# Editing a helical minibinder against an acidic PRC-barrel protein surface

A surface crowded with glutamate and aspartate poses a difficult problem: its carboxylates are well hydrated, and a binder must compensate for the water it displaces. The target here, a PRC-barrel domain-containing protein from Alphaproteobacteria, presented such a site, with few hydrophobic side chains. All structures and outcomes below were computed predictions, with no affinity measurements behind them.

Target sequence: MNKFAPFLFGSALLLSACNDQEEQVEDRIEEQAEQSAQESGDTPVALGLTERQLLDAEILAADGTELGDVEAVTKDADGNATELLIEVEDSDPDRYVTIPIDGLTVTTRGNDTDLSSEMTMEDIGSLPDAQIQ

Starting binder sequence: NEEDELFDRYLRRLFYRVIATGSEEAARRFHKYLKSLYRQARGQQFRIVRKYIRLLKGYRRARKQ

Predicted complex (target, then binder):
Amino acid sequence: MNKFAPFLFGSALLLSACNDQEEQVEDRIEEQAEQSAQESGDTPVALGLTERQLLDAEILAADGTELGDVEAVTKDADGNATELLIEVEDSDPDRYVTIPIDGLTVTTRGNDTDLSSEMTMEDIGSLPDAQIQ
Amino acid sequence: NEEDELFDRYLRRLFYRVIATGSEEAARRFHKYLKSLYRQARGQQFRIVRKYIRLLKGYRRARKQ
């Protein structure tokens, strides 16, 4: 929580202050994800994929429906990816959930590498919101 | 500043070209491109790229209805 004057100019005066905090959280997530992907480099972290490949992937249901986009990767102490932070497709406001890497399979669409899940959009809807929103 | 305006104008032109195609594949690829830019953006560019991501998501939703 940013408590300094530039970002906390009287919450009563700047009703958009909540939007600024959400934008800052999203910006931090993207910066941390990029940094983490740079640190792991070309080392695969799951499914034979690097962290950057996971961050560029979309999650697809079995019928090809887009469930969402990978925004961040959680790794265990050994550097293996265990969970993905997903921005749910077509959510407004933006909704984020965490899903396990277990159960995902690699698929391709043209030159893109994506991930297929046995979950449906209904399953995604039943998940708790991630703590970032 | 002027550099941010040029960046905004550049992305706006690309956005209009993408929607002019009427292609969902073009929209999907542009979405991936914008996300890549967002991860690399600095300063005010985060806000500009996020604007186009939101516009593109709205466009794609409207087409699915």

The 65-residue binder met the target through its second and third helices. Each trial edited the running best, and edits were carried forward only if the variant ranked higher.

## Trial 1: arginine 28 to glutamate, phenylalanine 46 to asparagine, lysine 57 to asparagine

This variant ranked lower than the starting design and could not be placed reliably. Binder Arg28 had formed a salt bridge with target Asp112, Lys57 had paired with target Glu87 and Asp94, and Phe46 had rested against target Asp27 and Glu31. Any of these losses could have mattered.

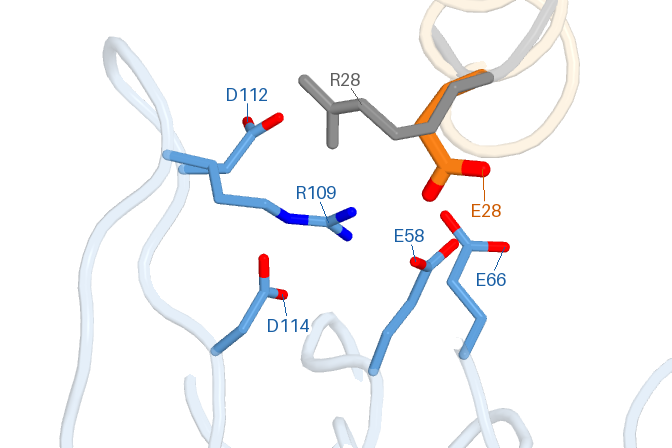
Arginine 28 to glutamate, overlaid on the earlier pose near target Arg109 and Asp112, with the old side chain gray, the new one orange and target residues blue. The close-ups each come from a single predicted structure, whose polar contacts are dashed; the text counts only contacts that most of the models share.

## Trial 2: lysine 35 to arginine, arginine 60 to tyrosine, arginine 61 to tryptophan

The design ranked lower, with no dependable pose. The original side chains had paired with target Glu71, Glu66 and Asp92, respectively. Arginine preserved the charge at 35, but the neutral aromatic rings probably could not replace the other salt bridges.

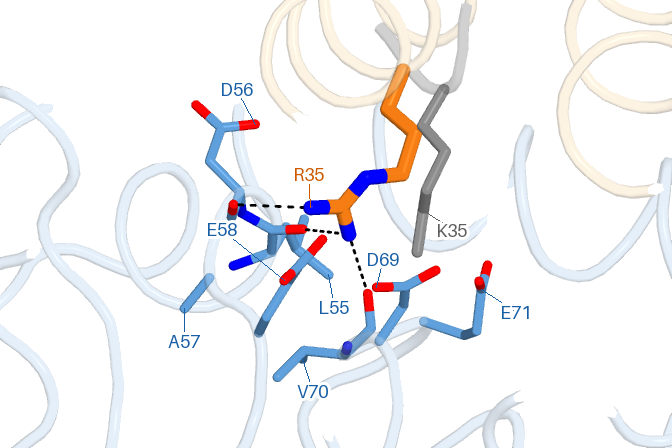
Lysine 35 to arginine, near target Asp69, Val70 and Glu71.

## Trial 3: arginine 39 to leucine, arginine 50 to lysine, arginine 60 to isoleucine

These edits lowered the ranking and left the pose uncertain. Binder Arg39 had paired with target Asp56 and hydrogen-bonded to the Leu55 backbone, neither of which a leucine side chain can do. Isoleucine likewise could not pair with target Glu66, while Lys50 retained the charge that had faced target Glu23 and Asp27.

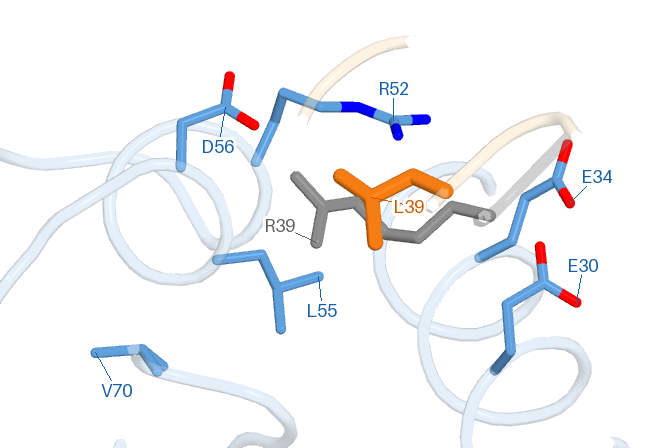
Arginine 39 to leucine, near target Leu55 and Asp56.

## Trial 4: arginine 29 to lysine, lysine 32 to glycine, arginine 39 to tyrosine

The ranking was about level, although the binder adopted a different pose. Gly32 lost the salt bridges to target Asp112 and Asp114, Tyr39 lay against target Arg52, and Lys29 made no lasting contact. The new arrangement may have offset the lost charge pairs.

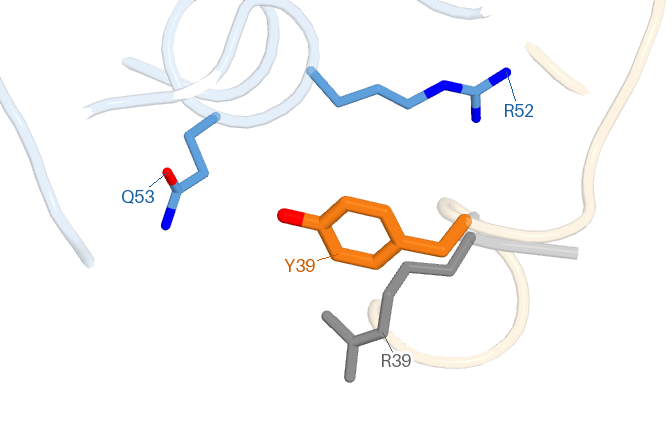
Arginine 39 to tyrosine near target Arg52 and Gln53, with the old binder overlaid on the new pose.

## Trial 5: tyrosine 38 to histidine, phenylalanine 46 to tyrosine

This pair left the ranking essentially unchanged. The hydrogen bond from binder position 38 moved from target Asp27 to Glu30, while Tyr46 packed against and hydrogen-bonded to both. The extra polar contacts may only have repaid the cost of displacing water.

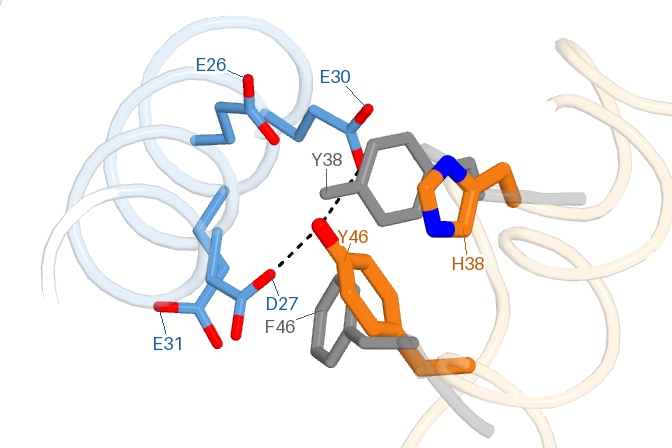
Phenylalanine 46 to tyrosine and tyrosine 38 to histidine, near target Asp27 and Glu30.

## Trial 6: arginine 29 to tyrosine, arginine 60 to lysine, arginine 61 to lysine

The variant ranked lower and lacked a reliable pose. Binder Arg29 had only grazed target Asp112, whereas Arg60 and Arg61 had paired with target Glu66 and Asp92. The lysines conserved charge, so arginine's reach, or the charge removed at 29, may have mattered.

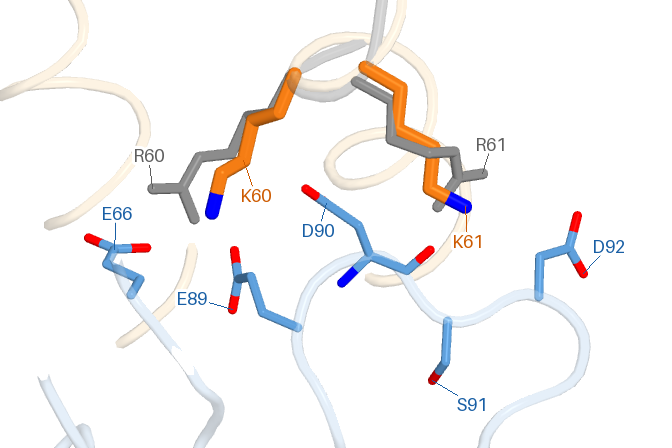
Arginines 60 and 61 to lysine, overlaid on the earlier pose near target Glu66 and Asp92.

## Trial 7: arginine 39 to lysine, arginine 50 to methionine, lysine 57 to arginine

A lower ranking followed, without a clear placement. Methionine could not reproduce the salt bridges from binder Arg50 to target Glu23 and Asp27. The other edits kept their charges but altered the groups offered to target Asp56, Glu87 and Asp94.

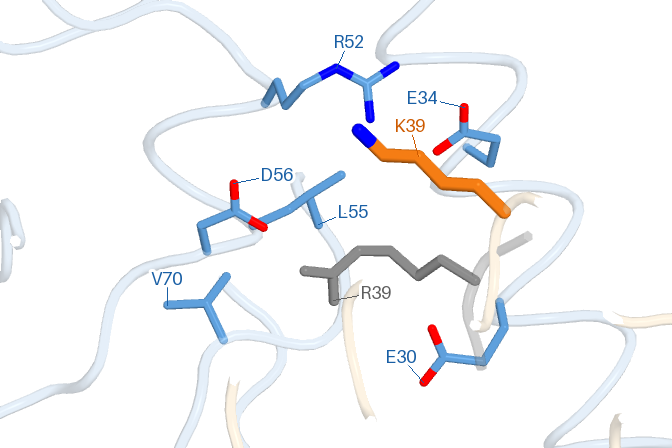
Arginine 39 to lysine, overlaid on the earlier pose near target Leu55 and Asp56.

## Trial 8: tyrosine 38 to arginine, glutamine 40 to arginine

This design ranked higher and became the running best. In the binder's second helix, Tyr38 had hydrogen-bonded to target Asp27; Arg38 instead formed salt bridges with target Glu30, Glu71 and Glu87. A long cation plausibly suited this cluster of helix and strand carboxylates. Arg40 only brushed target Glu34, but it also added positive charge, and the edits were not tested separately.

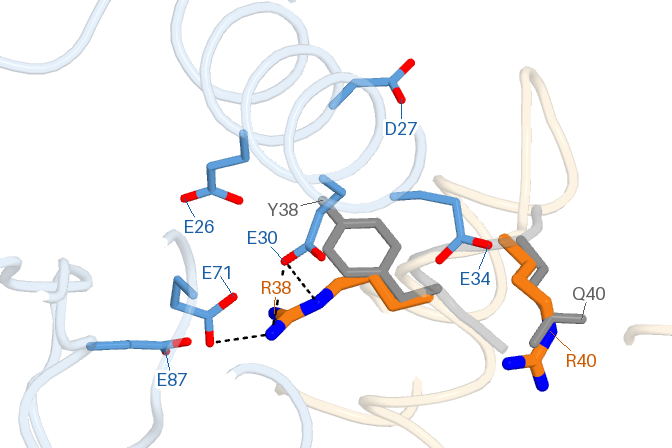
Tyrosine 38 to arginine and glutamine 40 to arginine, near target Glu30, Glu34, Glu71 and Glu87.

## Trial 9: arginine 28 to proline, arginine 61 to valine

The variant ranked far lower than the new running best, and its pose was unresolved. Proline removed the charge that paired with target Asp112 and may have distorted the binder's second helix. Binder Arg61 had by then made only glancing contact with the target loop at Asp90 to Asp92.

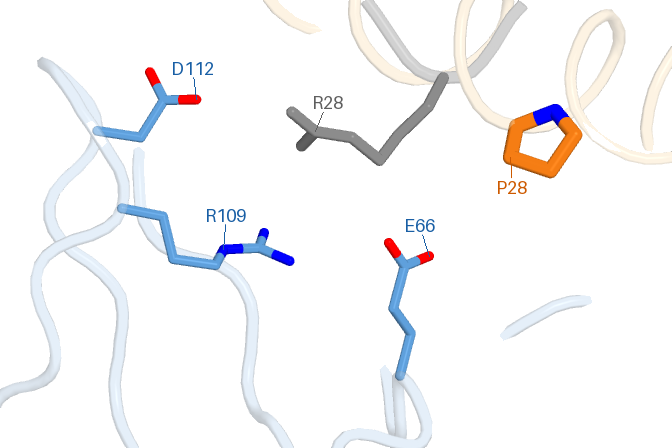
Arginine 28 to proline, near target Glu66, Arg109 and Asp112.

## Trial 10: arginine 28 to lysine, arginine 39 to lysine, arginine 47 to methionine

These edits sent the ranking far lower, with no trustworthy pose. Methionine removed the charge through which binder Arg47 had engaged target Asp20 and Glu23. The lysines, lacking arginine's broad hydrogen-bonding group, may also have matched target Asp112 and Asp56 less well.

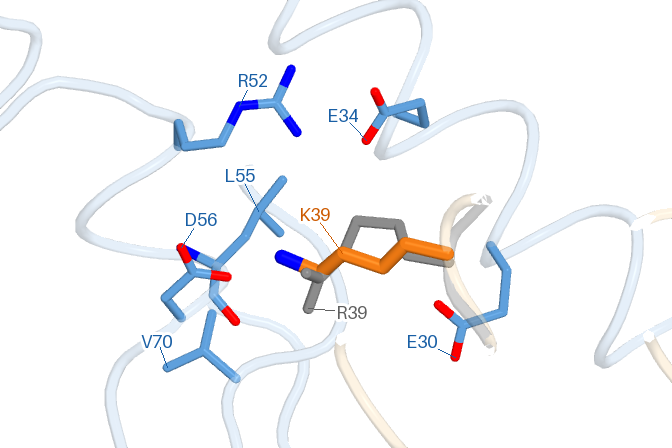
Arginine 39 to lysine, overlaid on the earlier pose near target Glu34, Leu55 and Asp56.

## Trial 11: tyrosine 33 to phenylalanine, phenylalanine 46 to serine

The design ranked lower, and its pose shifted. Binder Phe46 had covered target Glu26, Asp27 and Glu30, whereas serine scarcely reached Asp27. Position 33 had no stable target contact in either form, so lost packing was the likelier cause. Even acidic side chains offer methylene groups for a ring to rest on.

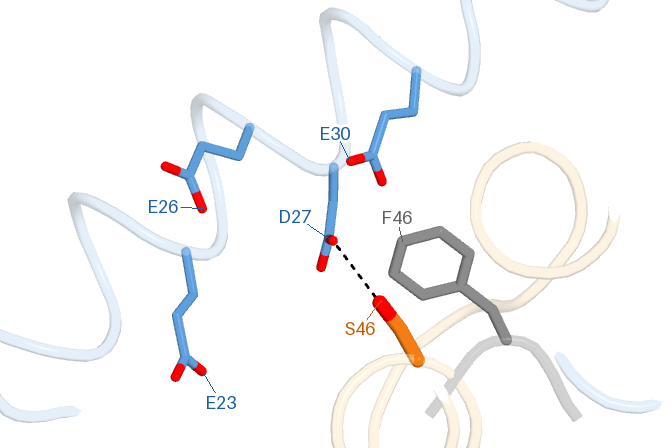
Phenylalanine 46 to serine, near target Glu26, Asp27 and Glu30.

## Trial 12: arginine 29 to histidine, phenylalanine 46 to histidine, arginine 47 to methionine

This combination ranked lower. In a shifted pose, His29 hydrogen-bonded to target Asp112, and His46 to target Asp27 and Glu30. However, Met47 lost the salt bridges to target Asp20 and Glu23, and binder Lys57 lost those to Glu87 and Asp94. The new contacts apparently did not compensate.

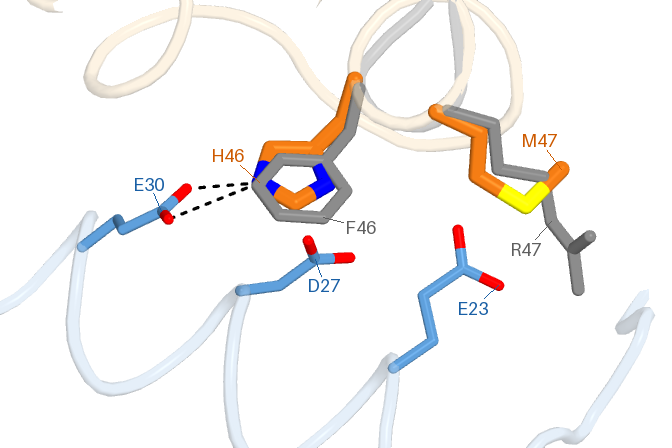
Phenylalanine 46 to histidine and arginine 47 to methionine near target Glu23, Asp27 and Glu30, with the old binder overlaid on the new pose.

## Trial 13: arginine 39 to histidine, lysine 57 to arginine, arginine 60 to tyrosine

The result ranked far lower and yielded no convincing pose. Histidine, shorter and mostly neutral, was probably a poor partner for target Asp56, and tyrosine could not keep the salt bridge to target Glu66. The effect of Arg57 could not be separated.

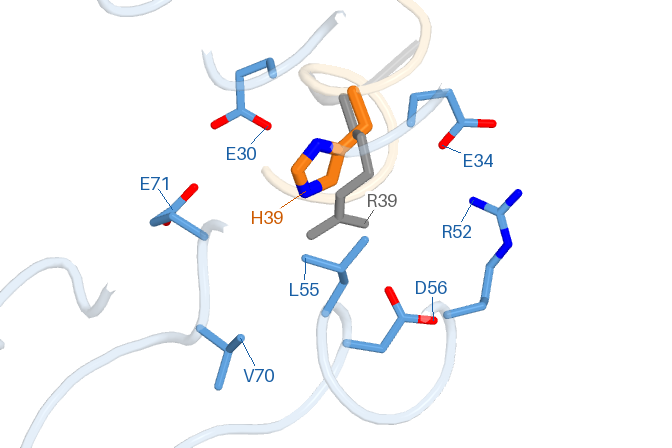
Arginine 39 to histidine, overlaid on the earlier pose near target Glu34, Leu55 and Asp56.

## Trial 14: phenylalanine 30 to leucine, histidine 31 to phenylalanine, arginine 54 to glutamate

The variant ranked higher, and all three edits were carried forward. None of the original residues had steadily touched the target. Phe31 now packed against target Glu58 and Asp69, while Leu30 stayed out of contact. Glu54 sat near the like charges of target Glu87 and Asp94. The new packing and salt bridges gained elsewhere, including binder Lys32 with target Asp114, may have outweighed that repulsion.

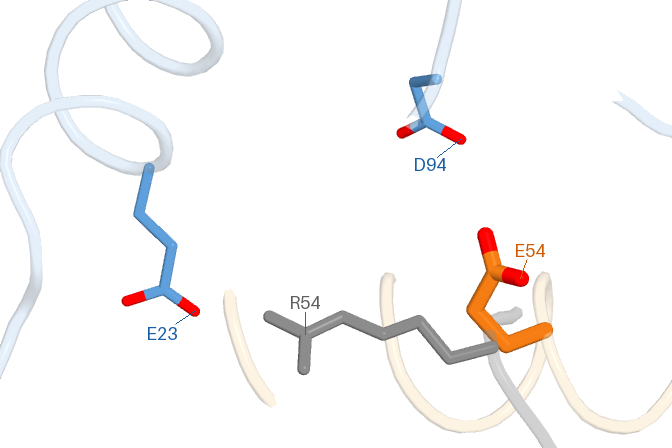
Arginine 54 to glutamate, with target Glu23 and Asp94.

## Trial 15: phenylalanine 31 to leucine, lysine 57 to aspartate

Together these edits ranked far lower. Leu31 only grazed target Glu58, giving up the ring's packing. Asp57 exchanged a salt bridge with target Glu87 for a position near the negative charges of target Glu89 and Asp90. Both changes plausibly contributed.

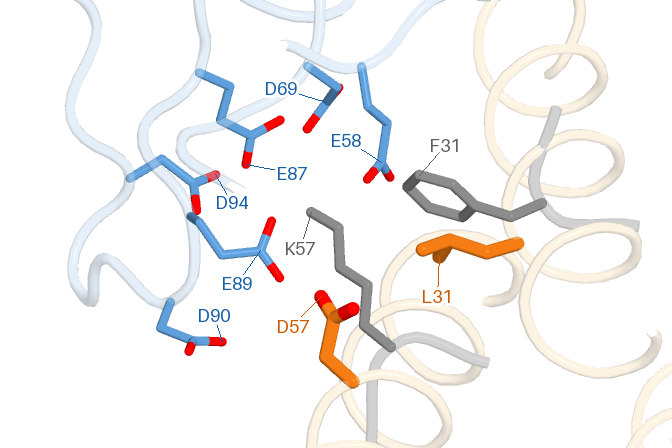
Lysine 57 to aspartate and phenylalanine 31 to leucine, with target Glu58, Asp69, Glu87, Glu89 and Asp90.

## Trial 16: arginine 61 to lysine, arginine 63 to leucine

The design ranked higher and replaced the running best. Lys61 lay against target Asp90, where arginine had formed a salt bridge, and binder position 63 had no persistent target contact before or after. The contacts did not explain the gain.

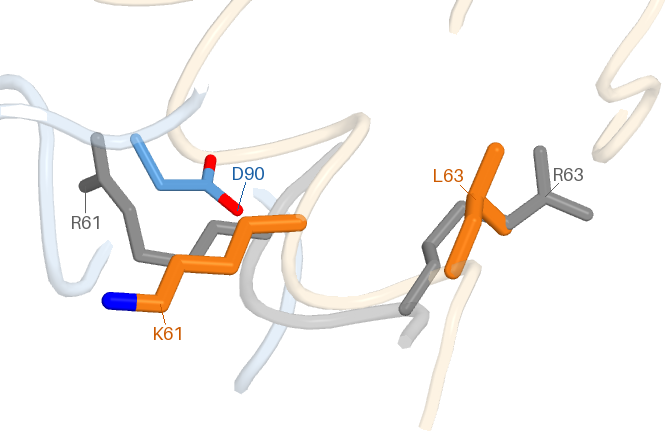
Arginine 61 to lysine and arginine 63 to leucine with target Asp90, the old binder overlaid on the new pose.

## Trial 17: glutamate 2 to proline, tyrosine 16 to glutamate, tyrosine 59 to leucine

This set ranked higher and was kept. None of these positions, in the binder's first and third helices, held a target contact in either design. Binder Lys35 gained a hydrogen bond to the target's Leu55 backbone, suggesting an indirect effect, although the cause remained unclear.

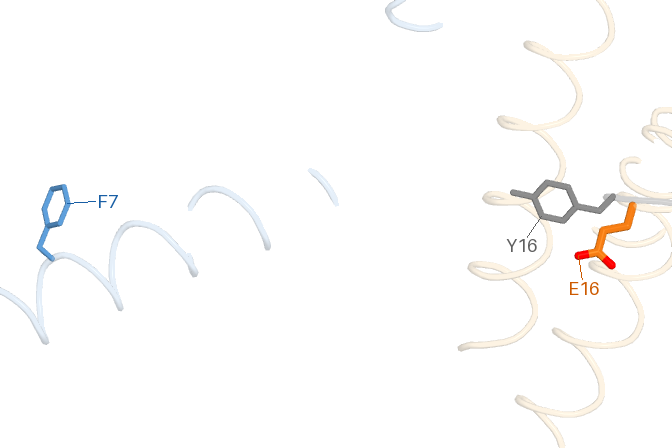
Tyrosine 16 to glutamate, with target Phe7.

## Trial 18: arginine 42 to lysine, phenylalanine 46 to histidine

The ranking held about steady, so the running best stood. In the binder's loop, position 42 switched its salt bridge from target Asp27 to Glu31. His46 replaced the phenyl ring's packing with hydrogen bonds to target Asp27 and Glu30, seemingly an even exchange overall.

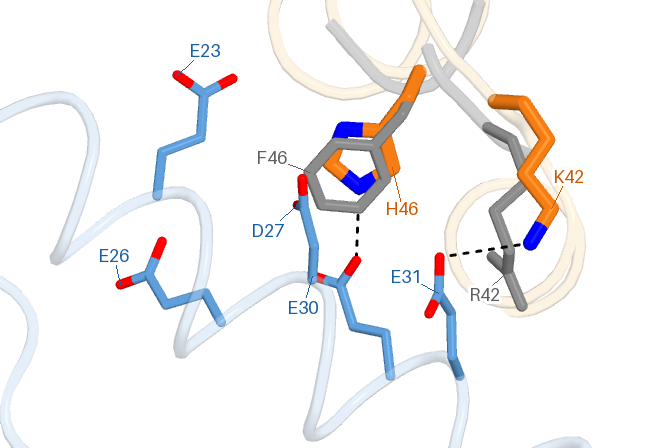
Phenylalanine 46 to histidine and arginine 42 to lysine, near target Asp27, Glu30 and Glu31.

## The resulting design

The best design came from trial 17 and also carried the edits of trials 8, 14 and 16. It ranked far higher than the start, with a confidently predicted interface.

Final binder sequence: NPEDELFDRYLRRLFERVIATGSEEAARRLFKYLKSLRRRARGQQFRIVRKYIELLKGLRKALKQ

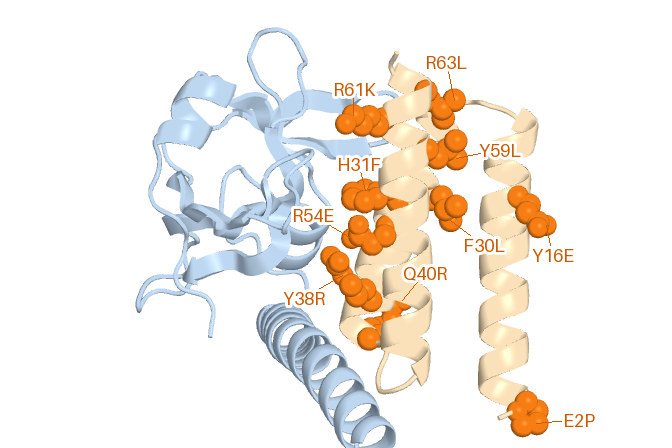
The final complex, with the target pale blue, the binder pale orange and side chains that differ from the start as orange spheres.

## What the predictions favored

The predictions favored long, positive side chains spread across the acidic site. On the binder's second helix, Arg28 paired with target Asp112, Lys32 with Asp114, Lys35 with Asp69, Arg38 with Glu30 and Glu71, and Arg39 with Glu34 and Asp56. In the loop and third helix, binder Arg42, Arg47 and Arg50 engaged the target patch of Glu23, Glu26 and Asp27. Binder Lys57 met target Glu87 and Asp94, while Arg60 and Lys64 shared target Glu66.

Rings were favored at binder positions 31 and 46, where phenylalanines lay against acidic residues. Tyrosine and histidine at 46 each appeared in a variant that ranked level, whereas small polar residues there, and leucine at 31, appeared only in lower-ranked ones.

The predictions argued against acidic residues at binder positions 28 and 57, proline within the second helix, and removing several salt bridges together. Every variant replacing Arg28, Arg47, Arg50 or Arg60 ranked lower, even when lysine was used, although grouped edits left individual effects uncertain. Some higher-ranked designs shed positive charge, so its placement appeared to matter more for predicted binding than its total.